# Fitting an antibody to the arginines of an AfsR/SARP regulator

The starting design is an antibody Fv that sits across the loops, strands and helices of an AfsR/SARP family transcriptional regulator from Micromonosporaceae. All structures here are predicted, and every outcome is computed from their interfaces rather than measured.

Starting design: VH: EVQLVESGGGLVKPGGSLKLSCAASGFTFSRYYMSWVRQTPEKRLEWVAMIYDDGRYKYYPDSVKGRFTISRDNAKNTLYLQMSSLRSEDTAMYYCARVDEEMTLDYWGQGTLVTVSS VL: DIQMTQSPASQSASLGESVTITCLASQTVDDAVAWYQQKPGKSPQLLIYAASHLYDGVPSRFSGSGSGTKFSFKISSLQAEDFVSYYCQQDLTAPFTFGGGTKLEIK

Target, possibly one domain of the full protein: MTVQFRVLGPPEVVRNGRVVPLGGPKQQALLALFLLRPNRFVAAGWLVDALWDARPPASAQTTLRTYVAGLRRAVEPQRSHREPARVLRSHPRGYELRVDADAVDADGVLGG

Predicted starting complex, target first:
């Protein structure tokens, strides 16, 4: 039920008091990119350029979809198959990570 | 079983107004985005509107922007399309469709016919 | 707006043959293309999403491919029920435009 984002050190998803694995460095980088612009539109093209230093492989869009799907499972594991996500929402050409004010680590520097 | 049942179509004169409804069942309506798509007499498919699950984001093509309004009542499991300033080119079969997380239209209703004619 | 140019507009084929239908996007749509089937008198039904992924329950004789601007939809070993209409759609950005359709007819 409760999902929080820890931003002290590498970004983490914490669900019901437990850290949820995100996979390798690119999946962790994806979370960090969304947390730079919480509650705002983030273009898929920008994410691709940032994840691959403006040199994306031919499979970059498909890989981004896979990473987004993984992050969605971490933040909303209860979501039914094909249900649109409520936390990591799709928009035309991009995404938006919804972060409630109380969903950020209270010990984090962000509040300061 | 997912079901979408459109209603409210009919004959209307140019400049007139009409409100379409779509009754949804067999899924958690409040969790899905919804869309209207129309099919012209020439069998062309045209996307008309999309609304997010909580109703906060709505999208329209320029051809209907300012004339059509998509809305939803999650308590009644009903999607709406308010049409005004209707033109002859708005004549079409209007389908209600469910939008999945891939932004694709995975279930469609049977449609309701709107005819705009003098 | 992104135009989706679908070809051919109609195609004749025999049972057991294979056919390929093409959609060309006027701008890149990445892999954001869906393919729909429409039987006469019925609403469209989703077959393929994200250019190449079969929707749940769709027979494996249907397939899709492509990225960027050029997309192909193929039916292998045509069955009698396949001689209906097919549409592509880009779902990358609004307006979410459709191709003009392809009517598949039995010889």
């Amino acid at each position: 039920m409760t999902v929080q984002f820890r931003v002290l050190g590498p970004p983490e998803v914490v669900r019901n008091g437990r850290v949820v694995p995100l996979g390798g460095p690119k999946q962790q980088a994806l979370l960090a990119l969304f947390l730079l612009r919480p509650n705002r539109f983030v273009a898929a093209g920008w994410l691709v350029d940032a994840l691959w230093d403006a040199r994306p492989p031919a499979s970059a869009q498909t890989t981004l979809r896979t990473y987004v799907a993984g992050l969605r499972r971490a933040v909303e594991p209860q979501r039914s198959h094909r249900e649109p996500a409520r936390v990591l929402r799709s928009h035309p050409r991009g995404y938006e990570l919804r972060v409630d004010a109380d969903a950020v680590d209270a010990d984090g520097v962000l509040g300061g | 079983e997912v079901q979408l049942v459109e209603s409210g179509g009919g004959l209307v004169k140019p400049g007139g107004s009409l409100k379409l409804s779509c009754a949804a069942s067999g899924f958690t309506f409040s969790r899905y985005y919804m869309s209207w798509v129309r099919q012209t007499p020439e069998k062309r498919l045209e996307w008309v509107a999309m609304i997010y699950d909580d109703g906060r984001y709505k999208y329209y093509p320029d051809s209907v922007k300012g004339r059509f309004t998509i809305s939803r009542d999650n308590a009644k499991n009903t999607l709406y399309l308010q049409m005004s300033s209707l033109r002859s080119e708005d004549t079409a079969m209007y389908y209600c469709a469910r939008v999945d997380e891939e932004m694709t239209l995975d279930y469609w209703g049977q449609g309701t016919l709107v005819t705009v004619s003098s | 707006d992104i135009q989706m140019t679908q070809s051919p507009a109609s195609q004749s084929a025999s049972l057991g043959e294979s056919v390929t239908i093409t959609c060309l996007a006027s701008q890149t749509v990445d892999d954001a293309v869906a393919w729909y089937q429409q039987k006469p008198g019925k609403s469209p039904q989703l077959l393929i999403y994200a250019a190449s992924h079969l929707y749940d329950g769709v027979p494996s004789r249907f397939s899709g491919s492509g990225s960027g601007t050029k997309f192909s939809f193929k039916i292998s070993s045509l069955q009698a029920e396949d001689f209906v209409s097919y549409y592509c759609q880009q779902d990358l950005t609004a307006p979410f435009t459709f191709g003009g359709g392809t009517k598949l007819e039995i010889k």

Numbering runs sequentially along each chain rather than following an antibody scheme. Antibody residues are marked VH or VL, and unmarked residues belong to the target.

VH covers the target loop from Arg79 to Arg86 and the strand from Arg89 to His91, using a mix of aromatic and acidic side chains. VL reaches the helix bearing Gln61 and Arg65, touches His81 and Arg82, and lays CDR-L3 against Pro92 and Arg93. Each variant is made from, and compared with, the best design so far, called the working design.

## The VH loops

Q: What does VH M103Y do in CDR-H3?

A: The predicted effect is negative, so methionine stays. VH Met103 rests against Ser90. Tyrosine extends that packing to His91 and Pro92 and hydrogen-bonds to the backbone of Ser90 and His91.

Its neighbours change too. VH Glu101 gains contacts with Pro84, Ala85 and Ser90 but loses its salt bridge to Arg79. VH Tyr52 loses its hydrogen bond to His91, and VH Tyr32 comes away from Arg82. The bulkier ring may disturb more useful interactions than it adds.

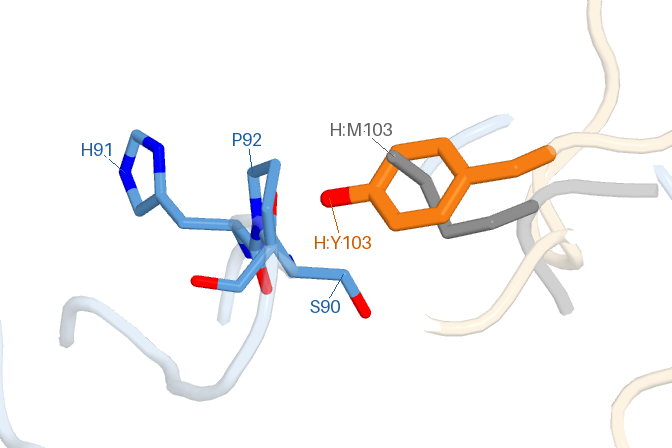
VH M103Y beside Ser90, His91 and Pro92, with the old side chain in gray, the new one in orange and target residues in blue. Dashes in these pictures mark polar contacts in a single prediction; the text follows the consensus of the predictions, so the two can differ.

Q: How does VH Y52T fare in CDR-H2?

A: It is strongly disfavored by the calculation and is dropped. VH Tyr52 lies against His91 and hydrogen-bonds both to that residue and to the Ser90 backbone. With threonine, the prediction finds no reliable placement for the antibody. Threonine also has a hydroxyl, but it probably lacks the reach and flat surface that this strand calls for.

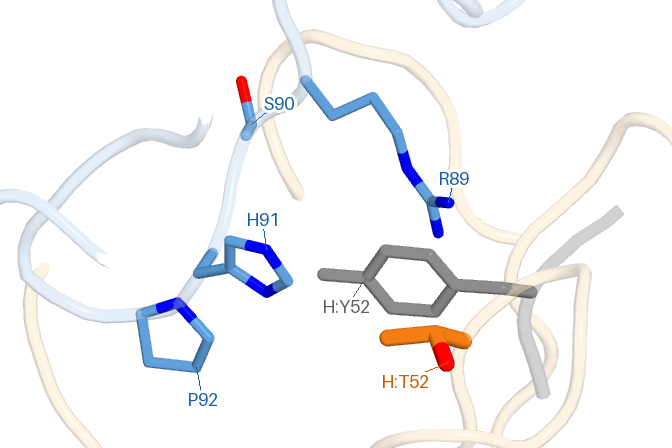
VH Y52T with the target stretch from Arg89 to Pro92.

Q: What about VH Y32V in CDR-H1?

A: The predicted effect is strongly negative, and tyrosine is retained. VH Tyr32 spreads over Arg82, Glu83 and Pro84. The valine variant yields no trustworthy model of the complex, so there are no new contacts to inspect. A plausible reading is that a short, branched side chain cannot cover this loop as a broad ring does.

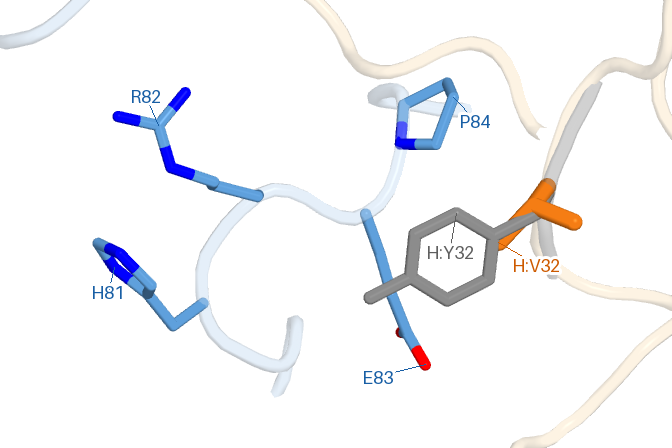
VH Y32V next to His81, Arg82, Glu83 and Pro84.

## Around Arg93, Arg86 and Arg65

Q: What follows from VL L92F in CDR-L3?

A: The calculation favors it, and this variant becomes the working design. Leucine and phenylalanine both lean on Arg93 and share a backbone-to-backbone hydrogen bond with it. Elsewhere, hydrogen bonds appear between VL Thr93 and Arg93 and between the VH Glu101 backbone and Ser90, while the one from VL Asp31 to Thr62 disappears. Aromatic faces pair well with arginine's flat, charged guanidinium group, which may explain the gain, although the contacts at the mutated position are unchanged in kind.

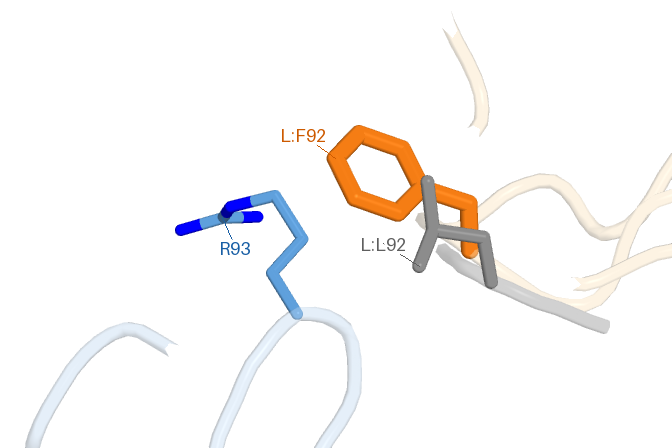
VL L92F alongside Arg93.

Q: Does VH S30Q in CDR-H1 make a difference?

A: The predicted effect is about neutral, and serine remains. Both residues hydrogen-bond to Arg86 through their own backbone. That interaction needs no particular side chain, which is probably why the longer glutamine changes so little.

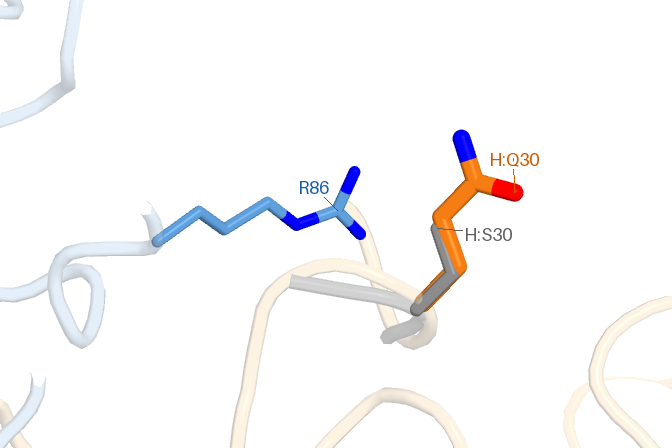
VH S30Q near Arg86.

Q: How is VL A50R received in CDR-L2?

A: This mutation is disfavored by the calculation and is not kept. VL Ala50 fits against Arg65, whereas arginine brings another positive charge close to it. VH Glu102 loses its salt bridge to Arg65, and both VH Glu101 and VH Met103 lose contacts with Ser90. Repulsion and added bulk are the likely causes, and their effects seem to extend into the other antibody chain.

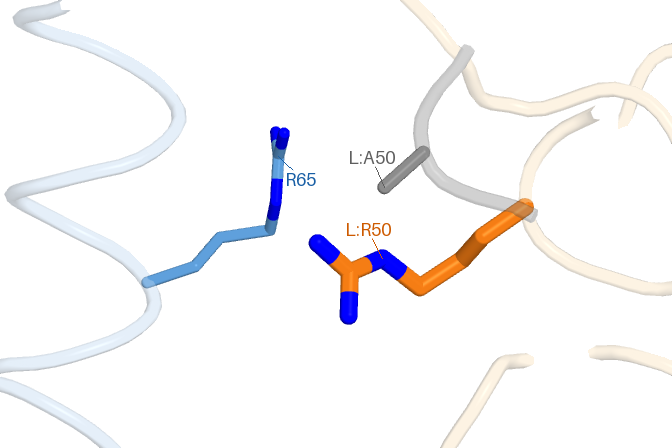
VL A50R and the target's Arg65.

Q: Back in CDR-L3, what does VL F92H do?

A: The calculation shows no clear preference, so phenylalanine stays. Histidine preserves the packing and the backbone hydrogen bond with Arg93, although VL Thr93 stops hydrogen-bonding to that arginine. Since histidine roughly matches phenylalanine, which outperforms leucine, a flat ring may matter more here than hydrophobicity.

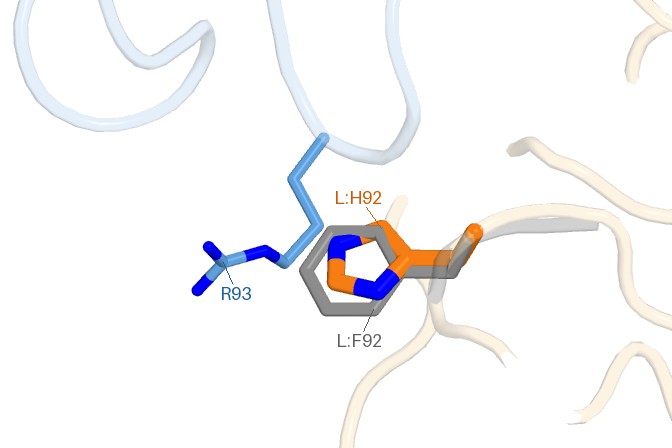
VL F92H shown with Arg93.

## The strand and the Arg65 helix

Q: What is the effect of VH R56L in CDR-H2?

A: The prediction is essentially unchanged, and the working design keeps arginine. VH Arg56 sits near the like charges of Arg89 and Arg98, while leucine only grazes Arg89. Removing a repulsion might be expected to help, but this one may be weak, and leucine offers little contact in its place.

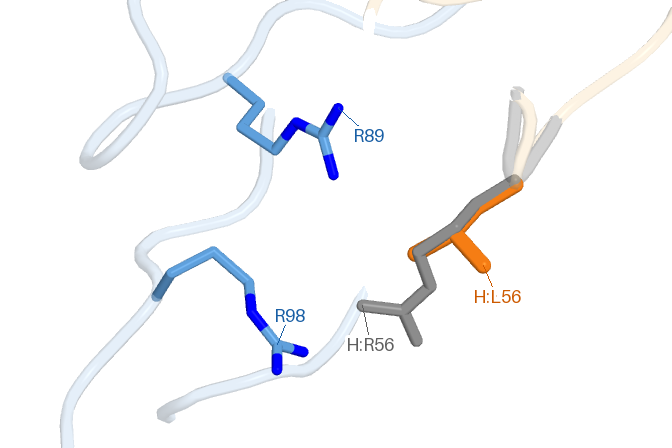
VH R56L with Arg89 and Arg98.

Q: How does VL D31P play out in CDR-L1?

A: Its predicted effect is negative, and aspartate is kept. VL Asp31 lies against Arg65 and forms a salt bridge with it. Proline touches Gln61 and Arg65 but has no charge to offer. VL Asp30 also loses its hold on Gln61, and VL Ala50 parts from Arg65. The missing charge pair probably contributes, and proline's constrained backbone may reshape the loop as well.

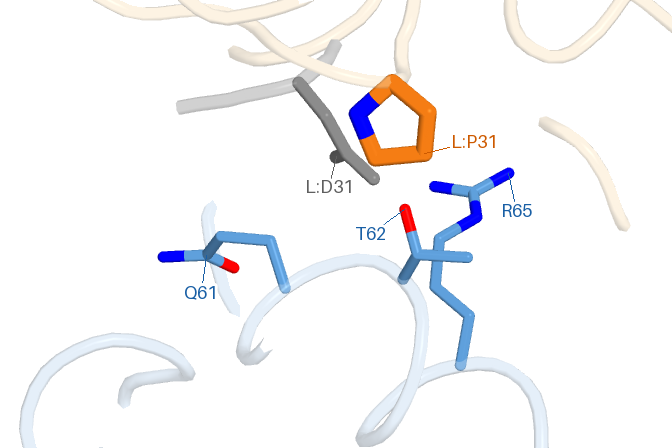
VL D31P beside Gln61, Thr62 and Arg65.

## Between Arg65 and Arg82

Q: What happens with VH E102D/VL A50S, in CDR-H3 and CDR-L2?

A: The pair is disfavored by the calculation, leaving the working design as it is. VH Glu102 forms a salt bridge with Arg65, but the shorter aspartate pairs with Arg82 instead. VL Ser50 makes no lasting target contact where alanine touched Arg65, so both positions let go of that arginine.

Other contacts shift: VH Thr104 gains a hydrogen bond to Arg82, for example, while VH Glu101 loses the salt bridge it makes to Arg72 in the working design. Reduced engagement of Arg65 is a reasonable explanation, but neither mutation can be blamed alone.

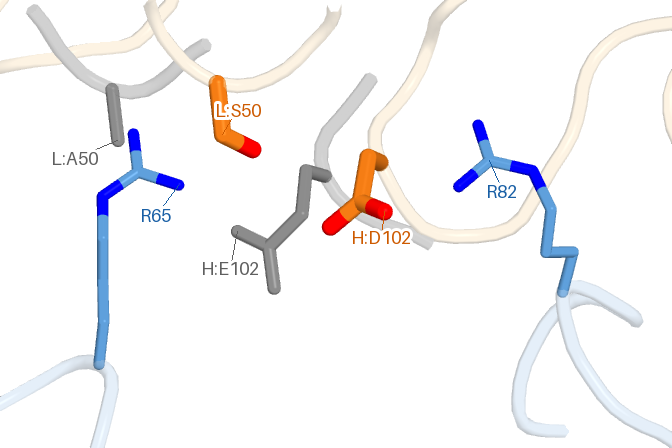
VH E102D/VL A50S with Arg65 and Arg82.

Q: And VH Y32W/E102D, in CDR-H1 and CDR-H3?

A: The predicted effect is positive, and both mutations enter the working design. VH Trp32 covers Arg82, Glu83 and Pro84 as tyrosine does, though without the hydrogen bond to the His81 backbone that tyrosine has by this stage. VH Asp102 keeps the salt bridge to Arg65 and adds one to Arg82, which also gains a hydrogen bond from VL Tyr49.

The same aspartate thus makes different contacts in different company. The larger ring, the acid shared between arginines, or both could supply the benefit, since neither mutation is tested alone.

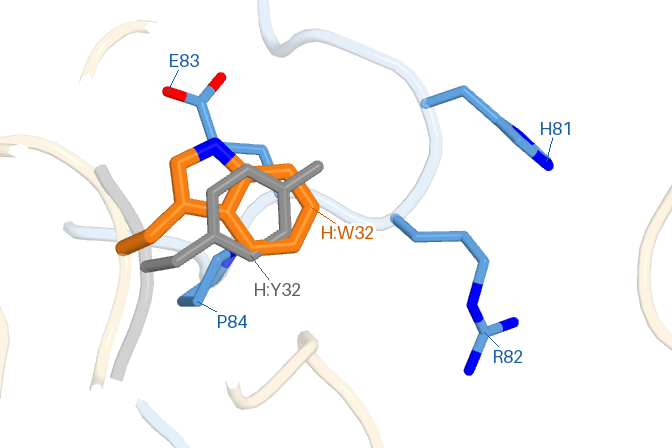
VH Y32W with the target loop from His81 to Pro84.

## Around the Pro84 loop

Q: What does VH D53Q do in CDR-H2?

A: The calculation disfavors it heavily, so aspartate stays. VH Asp53 forms salt bridges with Arg86 and Arg89, which neutral glutamine trades for a hydrogen bond to the Ala85 backbone. The salt bridges from VH Arg31 to Glu83 and from VH Asp102 to Arg65 also vanish. Added contacts from VH Tyr52 and VH Tyr57 do not make up the difference, suggesting that this site needs a negative charge and that polarity alone is insufficient.

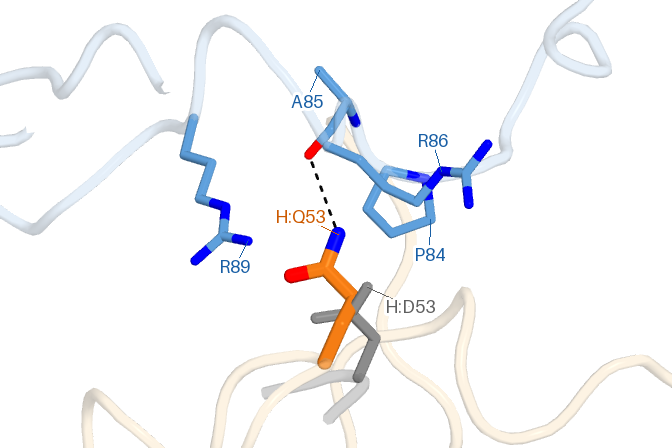
VH D53Q among Pro84, Ala85, Arg86 and Arg89.

Q: How does VH Y33W fare in CDR-H1?

A: It comes out about level in the calculation and is not carried forward. Tyrosine rests on Pro84, and tryptophan reaches Ser90 as well. VH Met103 picks up Pro92, but VH Arg31 loses its salt bridge to Glu83. These gains and losses may simply cancel.

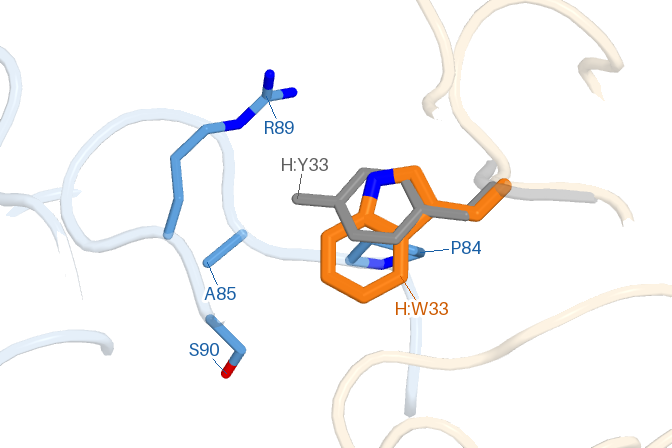
VH Y33W near Pro84, Ala85, Arg89 and Ser90.

Q: What comes of VH E101K in CDR-H3?

A: A large negative effect is predicted, and glutamate is retained. VH Glu101 forms salt bridges with Arg72 and Arg79, lies against Arg82, and uses its backbone to hydrogen-bond with Arg82 and Ser90. Lysine keeps the packing and backbone bond with Arg82, but loses the rest and puts a positive charge beside that arginine. Arg65 also loses its contacts with VH Asp102 and VL Ala50. Reversing a charge within this arginine cluster most likely turns attraction into repulsion.

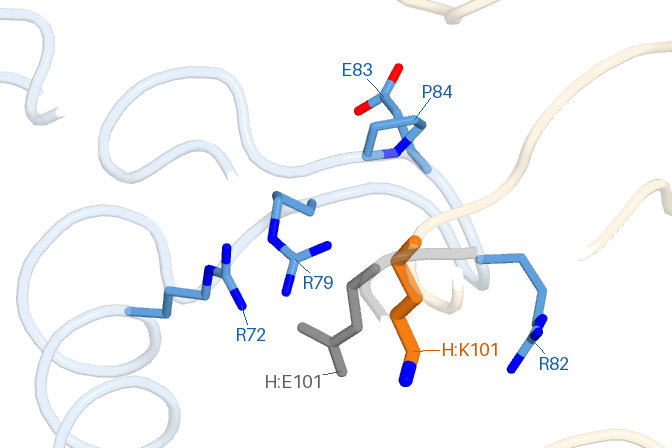
VH E101K with Arg72, Arg79, Arg82, Glu83 and Pro84.

## CDR-L3 and the Pro92 loop

Q: What does VL T93D do in CDR-L3?

A: It is favored by the calculation and joins the working design. Going into this variant, VL Thr93 simply rests against the target's Arg93. Aspartate maintains that contact and adds a salt bridge, with no other contacts changing. The new charge pair is therefore the likely source of the gain.

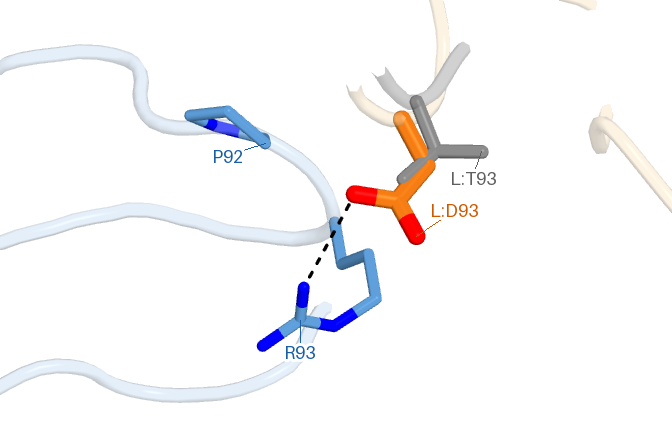
VL T93D beside Pro92 and Arg93.

## The whole interface

The best design overall carries VH Y32W/E102D and VL L92F/T93D. The calculation favors it strongly over the starting design, and its interface is predicted with confidence.

Final design: VH: EVQLVESGGGLVKPGGSLKLSCAASGFTFSRWYMSWVRQTPEKRLEWVAMIYDDGRYKYYPDSVKGRFTISRDNAKNTLYLQMSSLRSEDTAMYYCARVDEDMTLDYWGQGTLVTVSS VL: DIQMTQSPASQSASLGESVTITCLASQTVDDAVAWYQQKPGKSPQLLIYAASHLYDGVPSRFSGSGSGTKFSFKISSLQAEDFVSYYCQQDFDAPFTFGGGTKLEIK

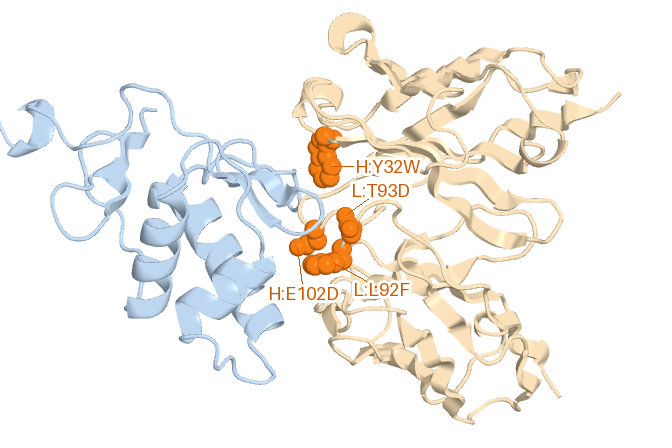
The final complex, with the target in pale blue, the antibody in pale orange and side chains that differ from the start as orange spheres.

## What this target wants from a binder

Above all, the predictions favor acidic side chains placed against the target's arginines. VH Asp53 meets Arg86 and Arg89, VH Glu101 meets Arg72 and Arg79, VL Asp31 meets Arg65, and VL Asp93 meets Arg93. VH Asp102 spans Arg65 and Arg82, though its support comes only from a variant that also carries VH Trp32. VH Asp54 and VH Asp100 fit the same pattern but are not tested by mutation.

The predictions also favor rings at particular sites: tyrosine at VH 52 against His91, a large aromatic at VH 32 over Arg82 to Pro84, and phenylalanine or histidine at VL 92 against Arg93. VH positions 30, 33 and 56 tolerate the replacements tried without a clear gain.

The changes to avoid, by these calculations, are removing or reversing the arginine-facing acids, shrinking the rings at VH 32 and VH 52, and placing a positive charge at VL 50, where alanine fits beside Arg65. Methionine is also preferred to tyrosine at VH 103. Extra contact appears most useful when it leaves the surrounding salt bridges intact.